# Nanobody variants against a bacterial plasmid stabilization protein

Target, a bacterial plasmid stabilization protein: MKIVFKDTFVSRLENQIDFIAQNNPINARKFKNELFNLIKEIPFYPRKHRKSIWYDNEDIRDLIFKGYTIVYRINKTTIEIFGFVKYQQSPD

Starting nanobody, numbered sequentially along the chain: EVQLVESGGGLVQPGGSLTLSCAASGFTISLASAAWYRQAPGKKRELVAGISKSGTTQYMDSVKGRFTISRDNAKNSVYLQMNSLRAEDTAVYYCAAVRQIDAPDPYWGQGTLVTVSS

Modelled complex:
Amino acid sequence: MKIVFKDTFVSRLENQIDFIAQNNPINARKFKNELFNLIKEIPFYPRKHRKSIWYDNEDIRDLIFKGYTIVYRINKTTIEIFGFVKYQQSPD
Amino acid sequence: EVQLVESGGGLVQPGGSLTLSCAASGFTISLASAAWYRQAPGKKRELVAGISKSGTTQYMDSVKGRFTISRDNAKNSVYLQMNSLRAEDTAVYYCAAVRQIDAPDPYWGQGTLVTVSS
Repeated sequence: MKIVFKDTFVSRLENQIDFIAQNNPINARKFKNELFNLIKEIPFYPRKHRKSIWYDNEDIRDLIFKGYTIVYRINKTTIEIFGFVKYQQSPD
Repeated sequence: EVQLVESGGGLVQPGGSLTLSCAASGFTISLASAAWYRQAPGKKRELVAGISKSGTTQYMDSVKGRFTISRDNAKNSVYLQMNSLRAEDTAVYYCAAVRQIDAPDPYWGQGTLVTVSS
């Protein structure tokens, strides 16, 4: 399966990475690397993560990472990454 | 202006019950997906229960069978009925709602404290 990143996800992720980098550029790089390592595993086990709470669709899943939810859609040949939701105030 | 206001928190004994309310203003709750999250002291915020726009519900395993999420469109509100409460349910409970489904961006309430203690 091929991974496709939607513009809204990329924009929200870049904004969060930039915010982290203002105080700690090393942690910003670690955050990005860890997240993309998890994302690249999705095609091997697309249904590993729970169904999204925001949608009436079993093919939309929520990946939880460090106080963020990454929302993705399982298509026939692609994994579409389209949501980035912060629900924690302080990373740790 | 969009607001979510939680209420119904308080002190309750183990085994007791509480009903949390989340009143929405500035938007129509029937057109949104909603959820309850909780955060215990020193712990990460976690999903408790969700209800989709169509009414499909989801629960975390530890509350399934004890908690019920519901929506009352006439009162523009979401509820969390909590039964058989335990000490580990002690947390600040937050209501969240998403109006747009293309890219989720939730609105959050301020939270209501639930303390389960003898």

All structures and binding outcomes described here were computed rather than measured.

## A35→S

Binder A35, in CDR1, rested against target W54. The swap to serine was predicted to weaken binding greatly, and the starting design remained the incumbent. The variant could not be placed reliably on the target, but a hydroxyl may have been costly to bury beside the tryptophan ring.

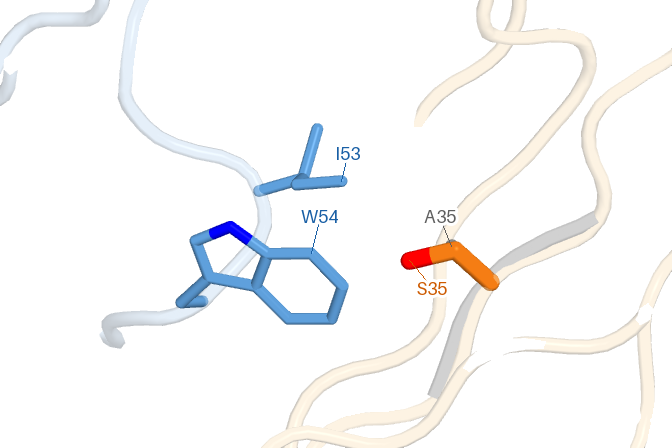
A35→S overlaid on the earlier pose near target I53 and W54, with the old side chain gray, the new one orange and target residues blue. Only one of the repeated predictions is pictured each time, with dashes for its possible hydrogen bonds; some don't hold up in repeat predictions, and the text doesn't count them.

## A103→T + P104→T

In CDR3, A103 touched target T8, while P104 made a backbone hydrogen bond to target R12 and nestled among W54, Y55, V71, F82, G83 and V85. The double threonine variant was expected to be a much weaker binder and was dropped. No dependable pose emerged. A polar side chain plausibly suited the proline's hydrophobic pocket poorly, although neither swap was tested alone.

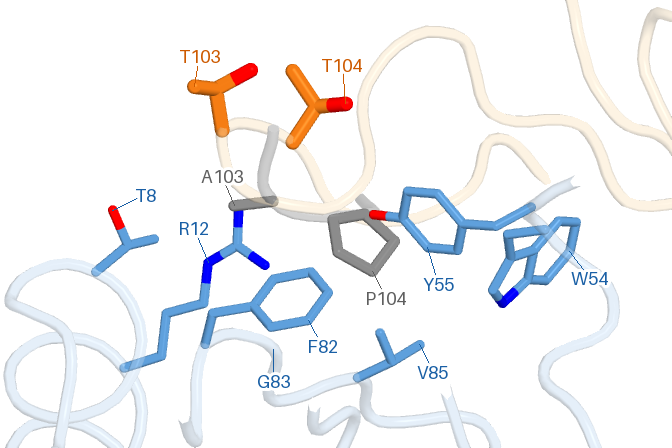
A103→T + P104→T overlaid on the earlier pose, with target T8, R12, W54, Y55 and F82.

## T56→Y + A103→V

Binder T56, in CDR2, only grazed target D56, and binder A103 lay against target T8. Enlarging both was predicted to weaken binding, so the incumbent stood. The modelled complex was too uncertain to assign contacts, and crowding at either position was only a possible explanation.

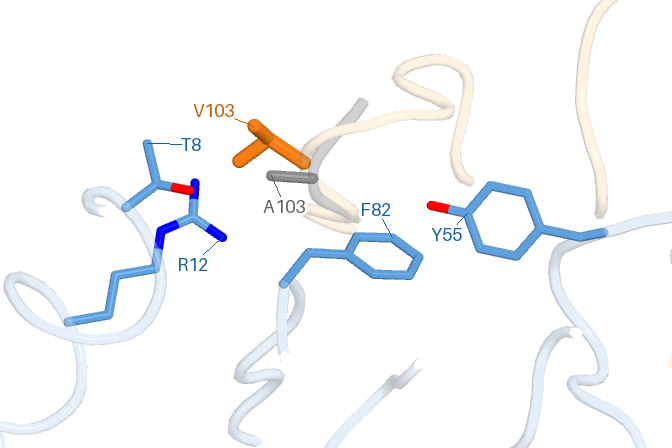
A103→V with target T8, R12, Y55 and F82.

## K53→R + T56→R

The CDR2 residues K53 and T56 both sat at the edge of contact with target D56. Arginine at both positions was predicted to strengthen binding, and this variant became the incumbent. Contacts stayed marginal, with R53 near target D56 and R56 near target D56 and E58. The added positive charge may have complemented this acidic patch, but the contributions of the swaps were not separated.

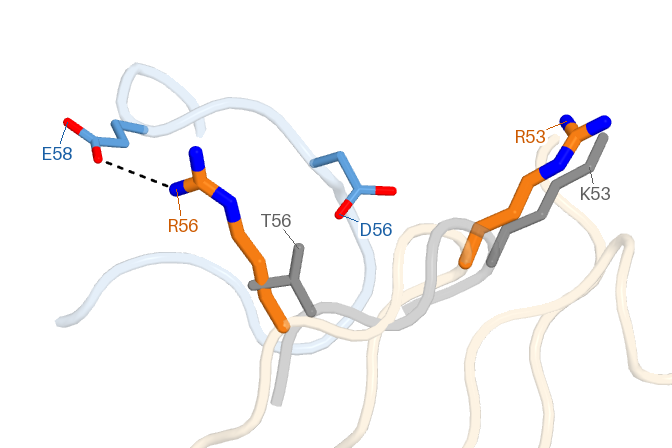
K53→R + T56→R with target D56 and E58.

## P104→L

In the new incumbent, binder P104 contacted target Y55, V71, F82, G83 and V85, with its backbone bonded to R12. Leucine was predicted to weaken binding sharply and was not retained. It preserved these contacts except that with G83. Elsewhere, binder Y37 lost target W54 and binder A103 lost target T8, while binder I101 gained packing and a backbone hydrogen bond with target Y55. Hydrophobicity alone seemed insufficient, perhaps because the compact proline ring also fixed the shape of CDR3.

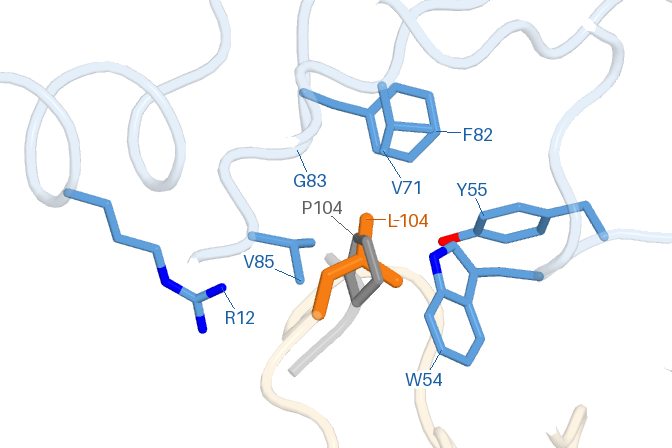
P104→L among target R12, W54, Y55, V71, F82, G83 and V85.

## S33→A + P104→L

This variant paired the same leucine with a swap at CDR1 S33, which lay against target W54 and hydrogen-bonded to its backbone. It was expected to be a far weaker binder than the incumbent and was discarded. A33 kept the packing but lacked the hydroxyl for the bond. L104 still bonded to target R12 and touched W54, V71 and V85, but no longer Y55, F82 or G83. Binder I101 again engaged target Y55, whereas binder R45 lost its bond to target Q88 and binder A103 left target T8. Since leucine alone had been so damaging, the cost of S33→A remained unknown.

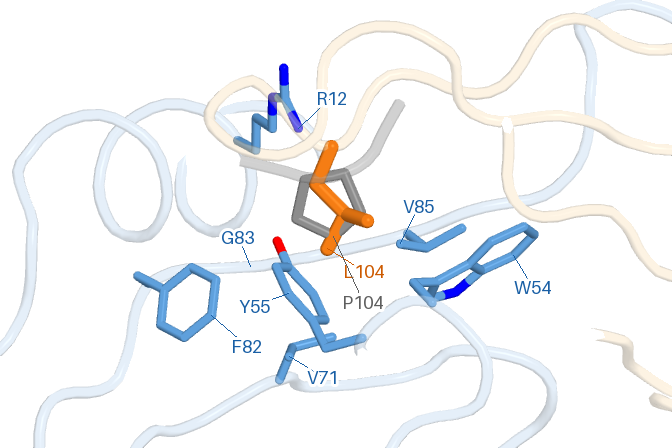
P104→L in the double variant, with target R12, W54, Y55, V71, F82 and V85.

## D102→S

D102, in CDR3, made only glancing contact with target Y55 and F82. Serine was predicted to leave binding essentially unchanged, and the incumbent was kept. S102 was just as peripheral, suggesting that the negative charge contributed little there.

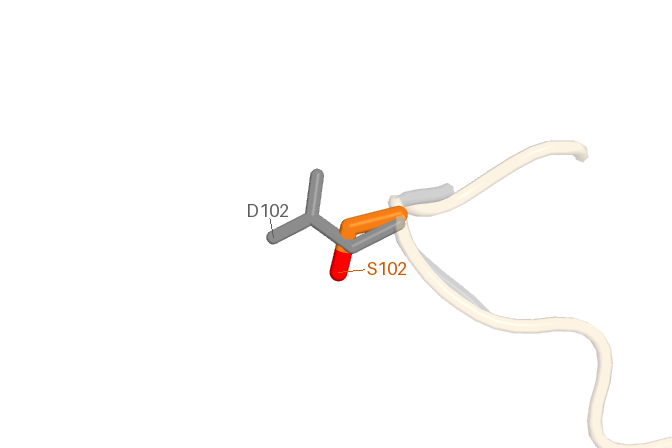
D102→S, with no target residue near enough to be drawn.

## S52→T

Binder S52, in CDR2, formed a hydrogen bond with target D56. The threonine variant was expected to be a much stronger binder and took over as the incumbent. T52 retained the bond and added packing against target Y55, while binder R56 gained a hydrogen bond to the backbone of target S52. The extra methyl group probably filled space beside the tyrosine without sacrificing the hydroxyl, and it may also have steadied the loop.

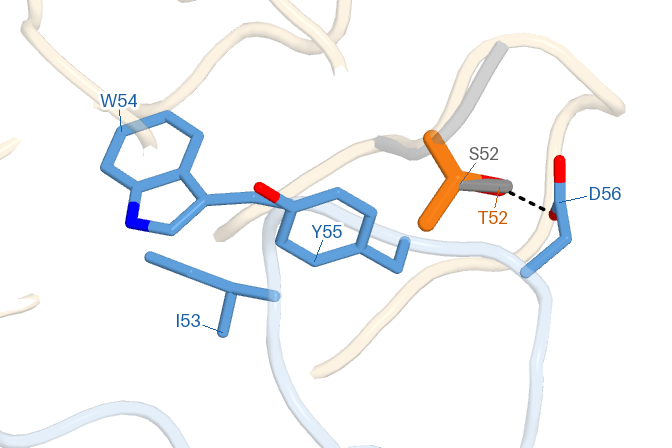
Binder S52→T with target I53, W54, Y55 and D56.

## S54→R

Binder S54, also in CDR2, hydrogen-bonded to target D56 through its backbone and side chain. With arginine there, predicted binding was about the same, and serine stayed. R54 kept the backbone bond and leaned against target D56 in place of the side-chain bond. Either the hydroxyl mattered little, or the new packing and charge offset its loss.

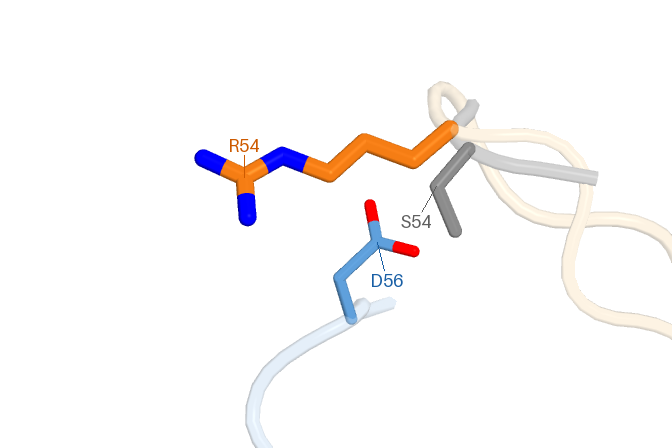
S54→R with target D56.

## R56→L

Binder R56 now hydrogen-bonded to the target backbone at S52 and Y55. Its replacement by leucine was predicted to weaken binding substantially, leaving the incumbent in place. L56 merely brushed target D56, and new packing between binder Q58 and target I53 did not compensate. The likely cause was the removal of the guanidinium group, which supplied both hydrogen-bond donors and positive charge beside an acidic loop.

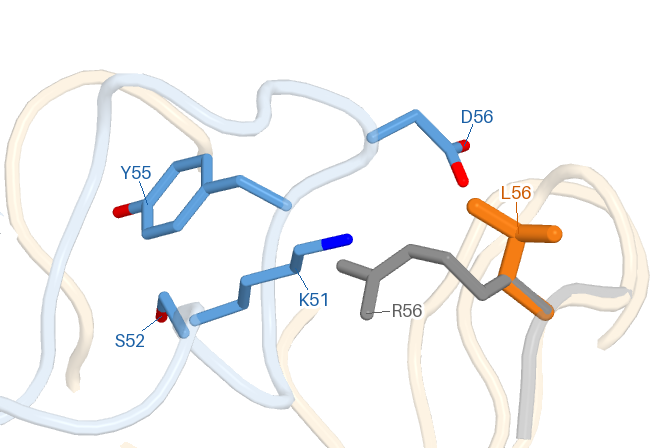
R56→L with target K51, S52, Y55 and D56.

## D102→M + P104→Y

Binder D102 skimmed target Y55 and F82, whereas P104 sat enclosed by target W54, Y55, V71, F82 and V85. A far weaker binder was expected from these swaps, and neither was kept. The variant had no well-defined pose. Given the earlier tolerance of serine at 102, an oversized tyrosine at 104 was the likelier cause, though methionine could not be excluded.

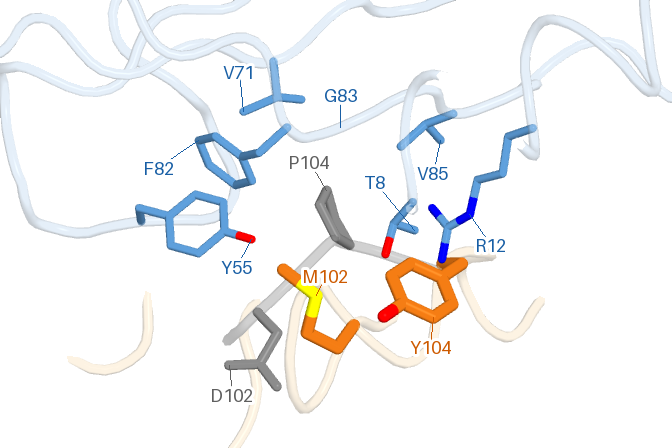
D102→M + P104→Y overlaid on the earlier pose, with target R12, Y55, V71, F82 and V85.

## A34→F + S54→D

A34, in CDR1, scarcely reached target W54, and binder S54 was hydrogen-bonded to target D56. Together the swaps were predicted to weaken binding severely and were set aside. No trustworthy contacts could be read from the model. Aspartate may have repelled target D56, the bulky phenylalanine may have disturbed the nanobody's own packing, or both.

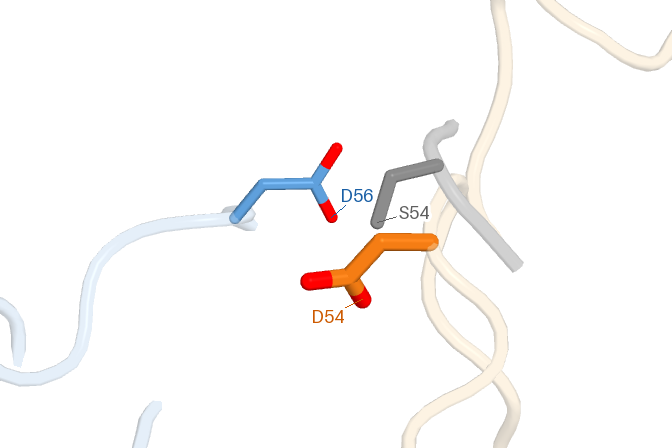
S54→D with target D56.

## I101→P + P104→L

In CDR3, I101 lightly touched target Y55, and P104 occupied the hydrophobic pocket. This variant was expected to be a much weaker binder, so the incumbent carried on. P101 made no consistent target contact. L104 reproduced the proline's contacts and binder Q58 gained target I53, so the contacts explained little of the decline. However, binder A103 lost target T8, as in the earlier leucine variants, hinting at a recurring shift of the loop.

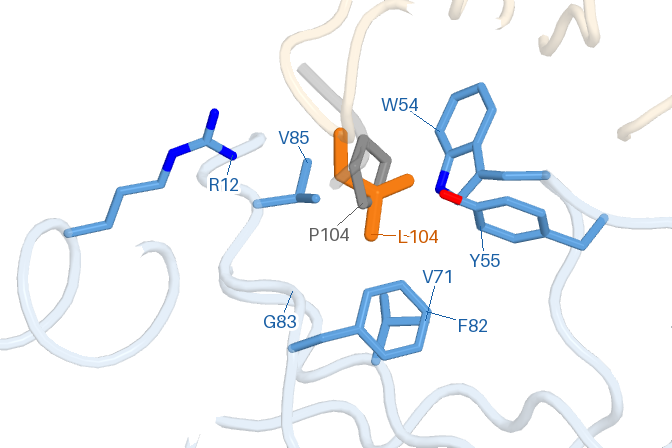
P104→L with target R12, W54, Y55, V71, F82, G83 and V85.

## I51→V + I101→F

Binder I51, in CDR2, and I101 had only faint contact with target I53 and Y55, respectively. The pair of swaps was predicted to have little effect on binding and was not adopted. V51 stayed peripheral, while F101 packed against target Y55 and bonded to it through its own backbone. Binder R45 and A103 gained hydrogen bonds to target Y87 and R12, respectively, but P104 exchanged target W54 and Y55 for G83. These gains and losses may have cancelled.

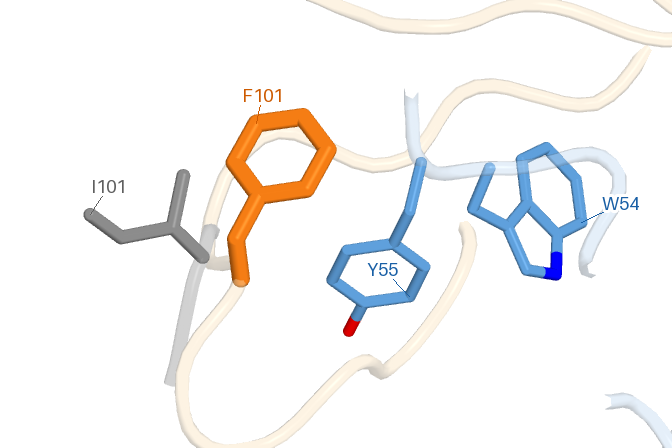
I101→F with target W54 and Y55.

## T52→L + P104→D

Binder T52 touched target Y55 and bonded to D56, while binder P104 filled the pocket and bonded to target R12. Swapping both was predicted to weaken binding greatly, and the incumbent held. No reliable binding mode was found. Leucine lacked the hydroxyl used at 52, and aspartate would have put a charge among nonpolar side chains, so either could have been responsible.

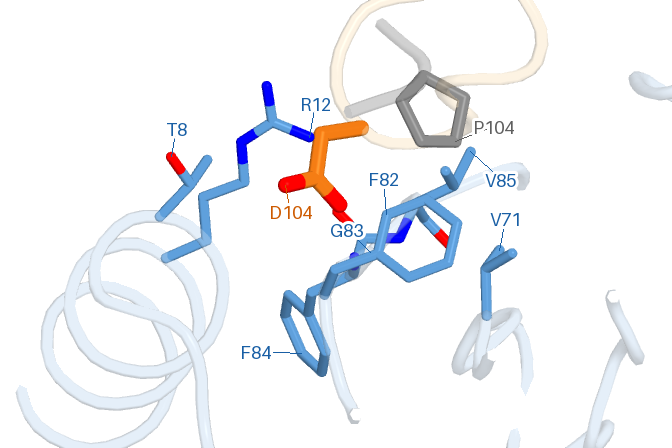
P104→D overlaid on the earlier pose, with target R12, V71, F82, F84 and V85.

## I51→L

Binder I51 lay just within reach of target I53. The leucine variant was expected to bind about as well as the incumbent, which was retained. L51 had no persistent contact with the target, consistent with a peripheral position that accepted similar aliphatic residues.

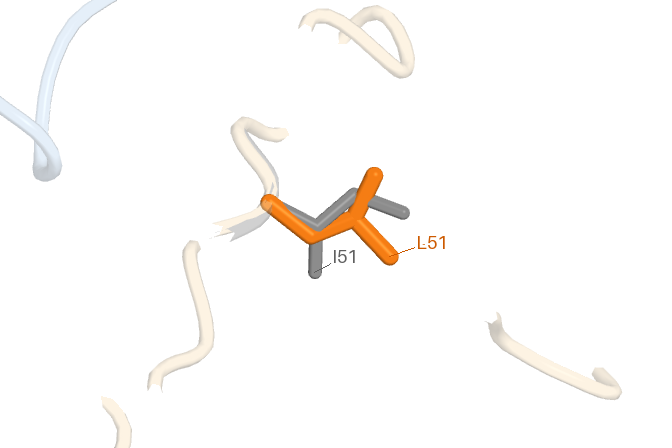
I51→L, with no target residue close enough to show.

## S33→T + A34→L

In CDR1, S33 contacted target W54 and bonded to its backbone, while A34 hardly touched it. These swaps were predicted to weaken binding markedly and were not carried forward. The pose was uncertain. The threonine methyl may have crowded the tryptophan, or leucine may have strained the nanobody's fold at 34.

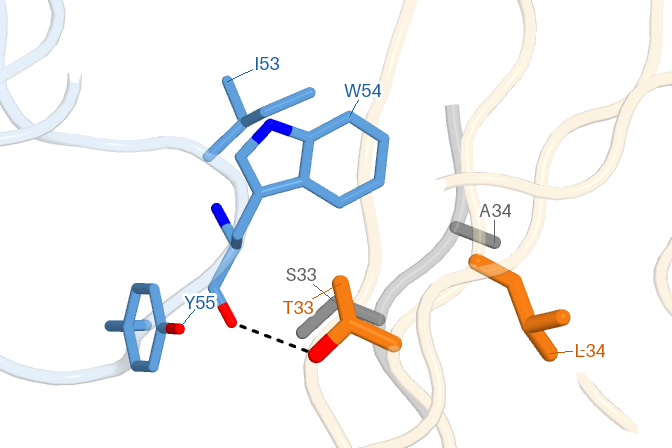
S33→T + A34→L with target I53, W54 and Y55.

## R53→D + R56→Y

Binder R53 sat loosely beside target D56, and binder R56 bonded to the backbone of target S52 and Y55. Without these arginines, the variant was expected to be a far weaker binder and was rejected. It could not be positioned with confidence. Reversing the charge near the acidic loop and losing the R56 bonds were both plausible causes.

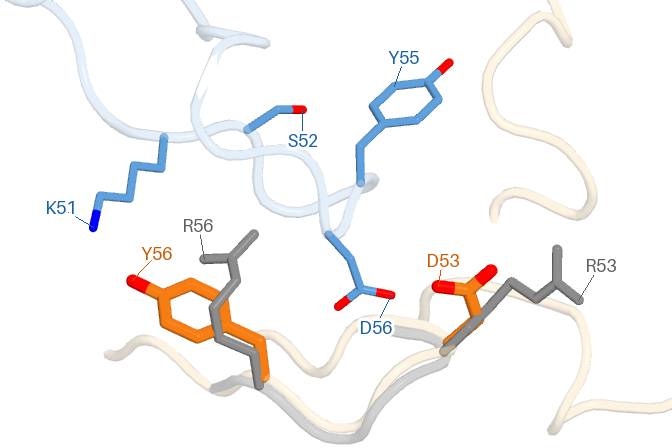
R53→D + R56→Y overlaid on the earlier pose, with target K51, S52, Y55 and D56.

## Final design: S52→T + K53→R + T56→R

The last incumbent was the best design overall: EVQLVESGGGLVQPGGSLTLSCAASGFTISLASAAWYRQAPGKKRELVAGITRSGRTQYMDSVKGRFTISRDNAKNSVYLQMNSLRAEDTAVYYCAAVRQIDAPDPYWGQGTLVTVSS

It was expected to be a much stronger binder than the starting nanobody, and its interface was modelled with confidence.

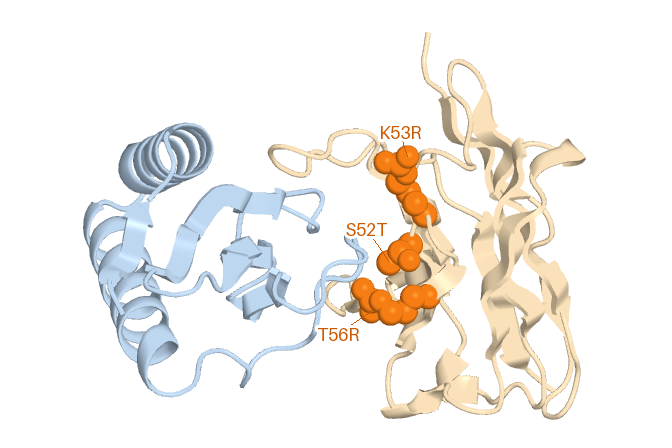
The final complex, with the target pale blue, the binder pale orange and side chains that differ from the start as orange spheres.

## What the predictions favored

The modelled interface centered on target W54, surrounded by binder S33, A35, Y37, V98, P104 and P106. The binder's framework extended it, with L47 against target I53, Y37 and W108 against target Y87, and R45 at target Q88 and Q89. These framework residues, V98 and P106 were never varied.

Along the target loop from S52 to E58, the predictions favored hydrogen-bond donors and positive charge in CDR2. The clearest preferences were threonine at binder position 52, combining a hydroxyl for target D56 with a methyl for Y55, and arginine at 56, reaching the target backbone. Arginine at 53 was never assessed alone, and another at 54 added no evident benefit.

The predictions also favored proline at 104 and small residues at 33 to 35, particularly alanine at 35. Binder positions 51, 54, 101 and 102 tolerated some swaps without gain. They argued against replacing P104, even with hydrophobic leucine, adding a hydroxyl at 35, or removing R56. On the less direct evidence of paired swaps, they also disfavored bulk at 34, branched residues at 103, and acidic residues at 53 or 54 facing target D56.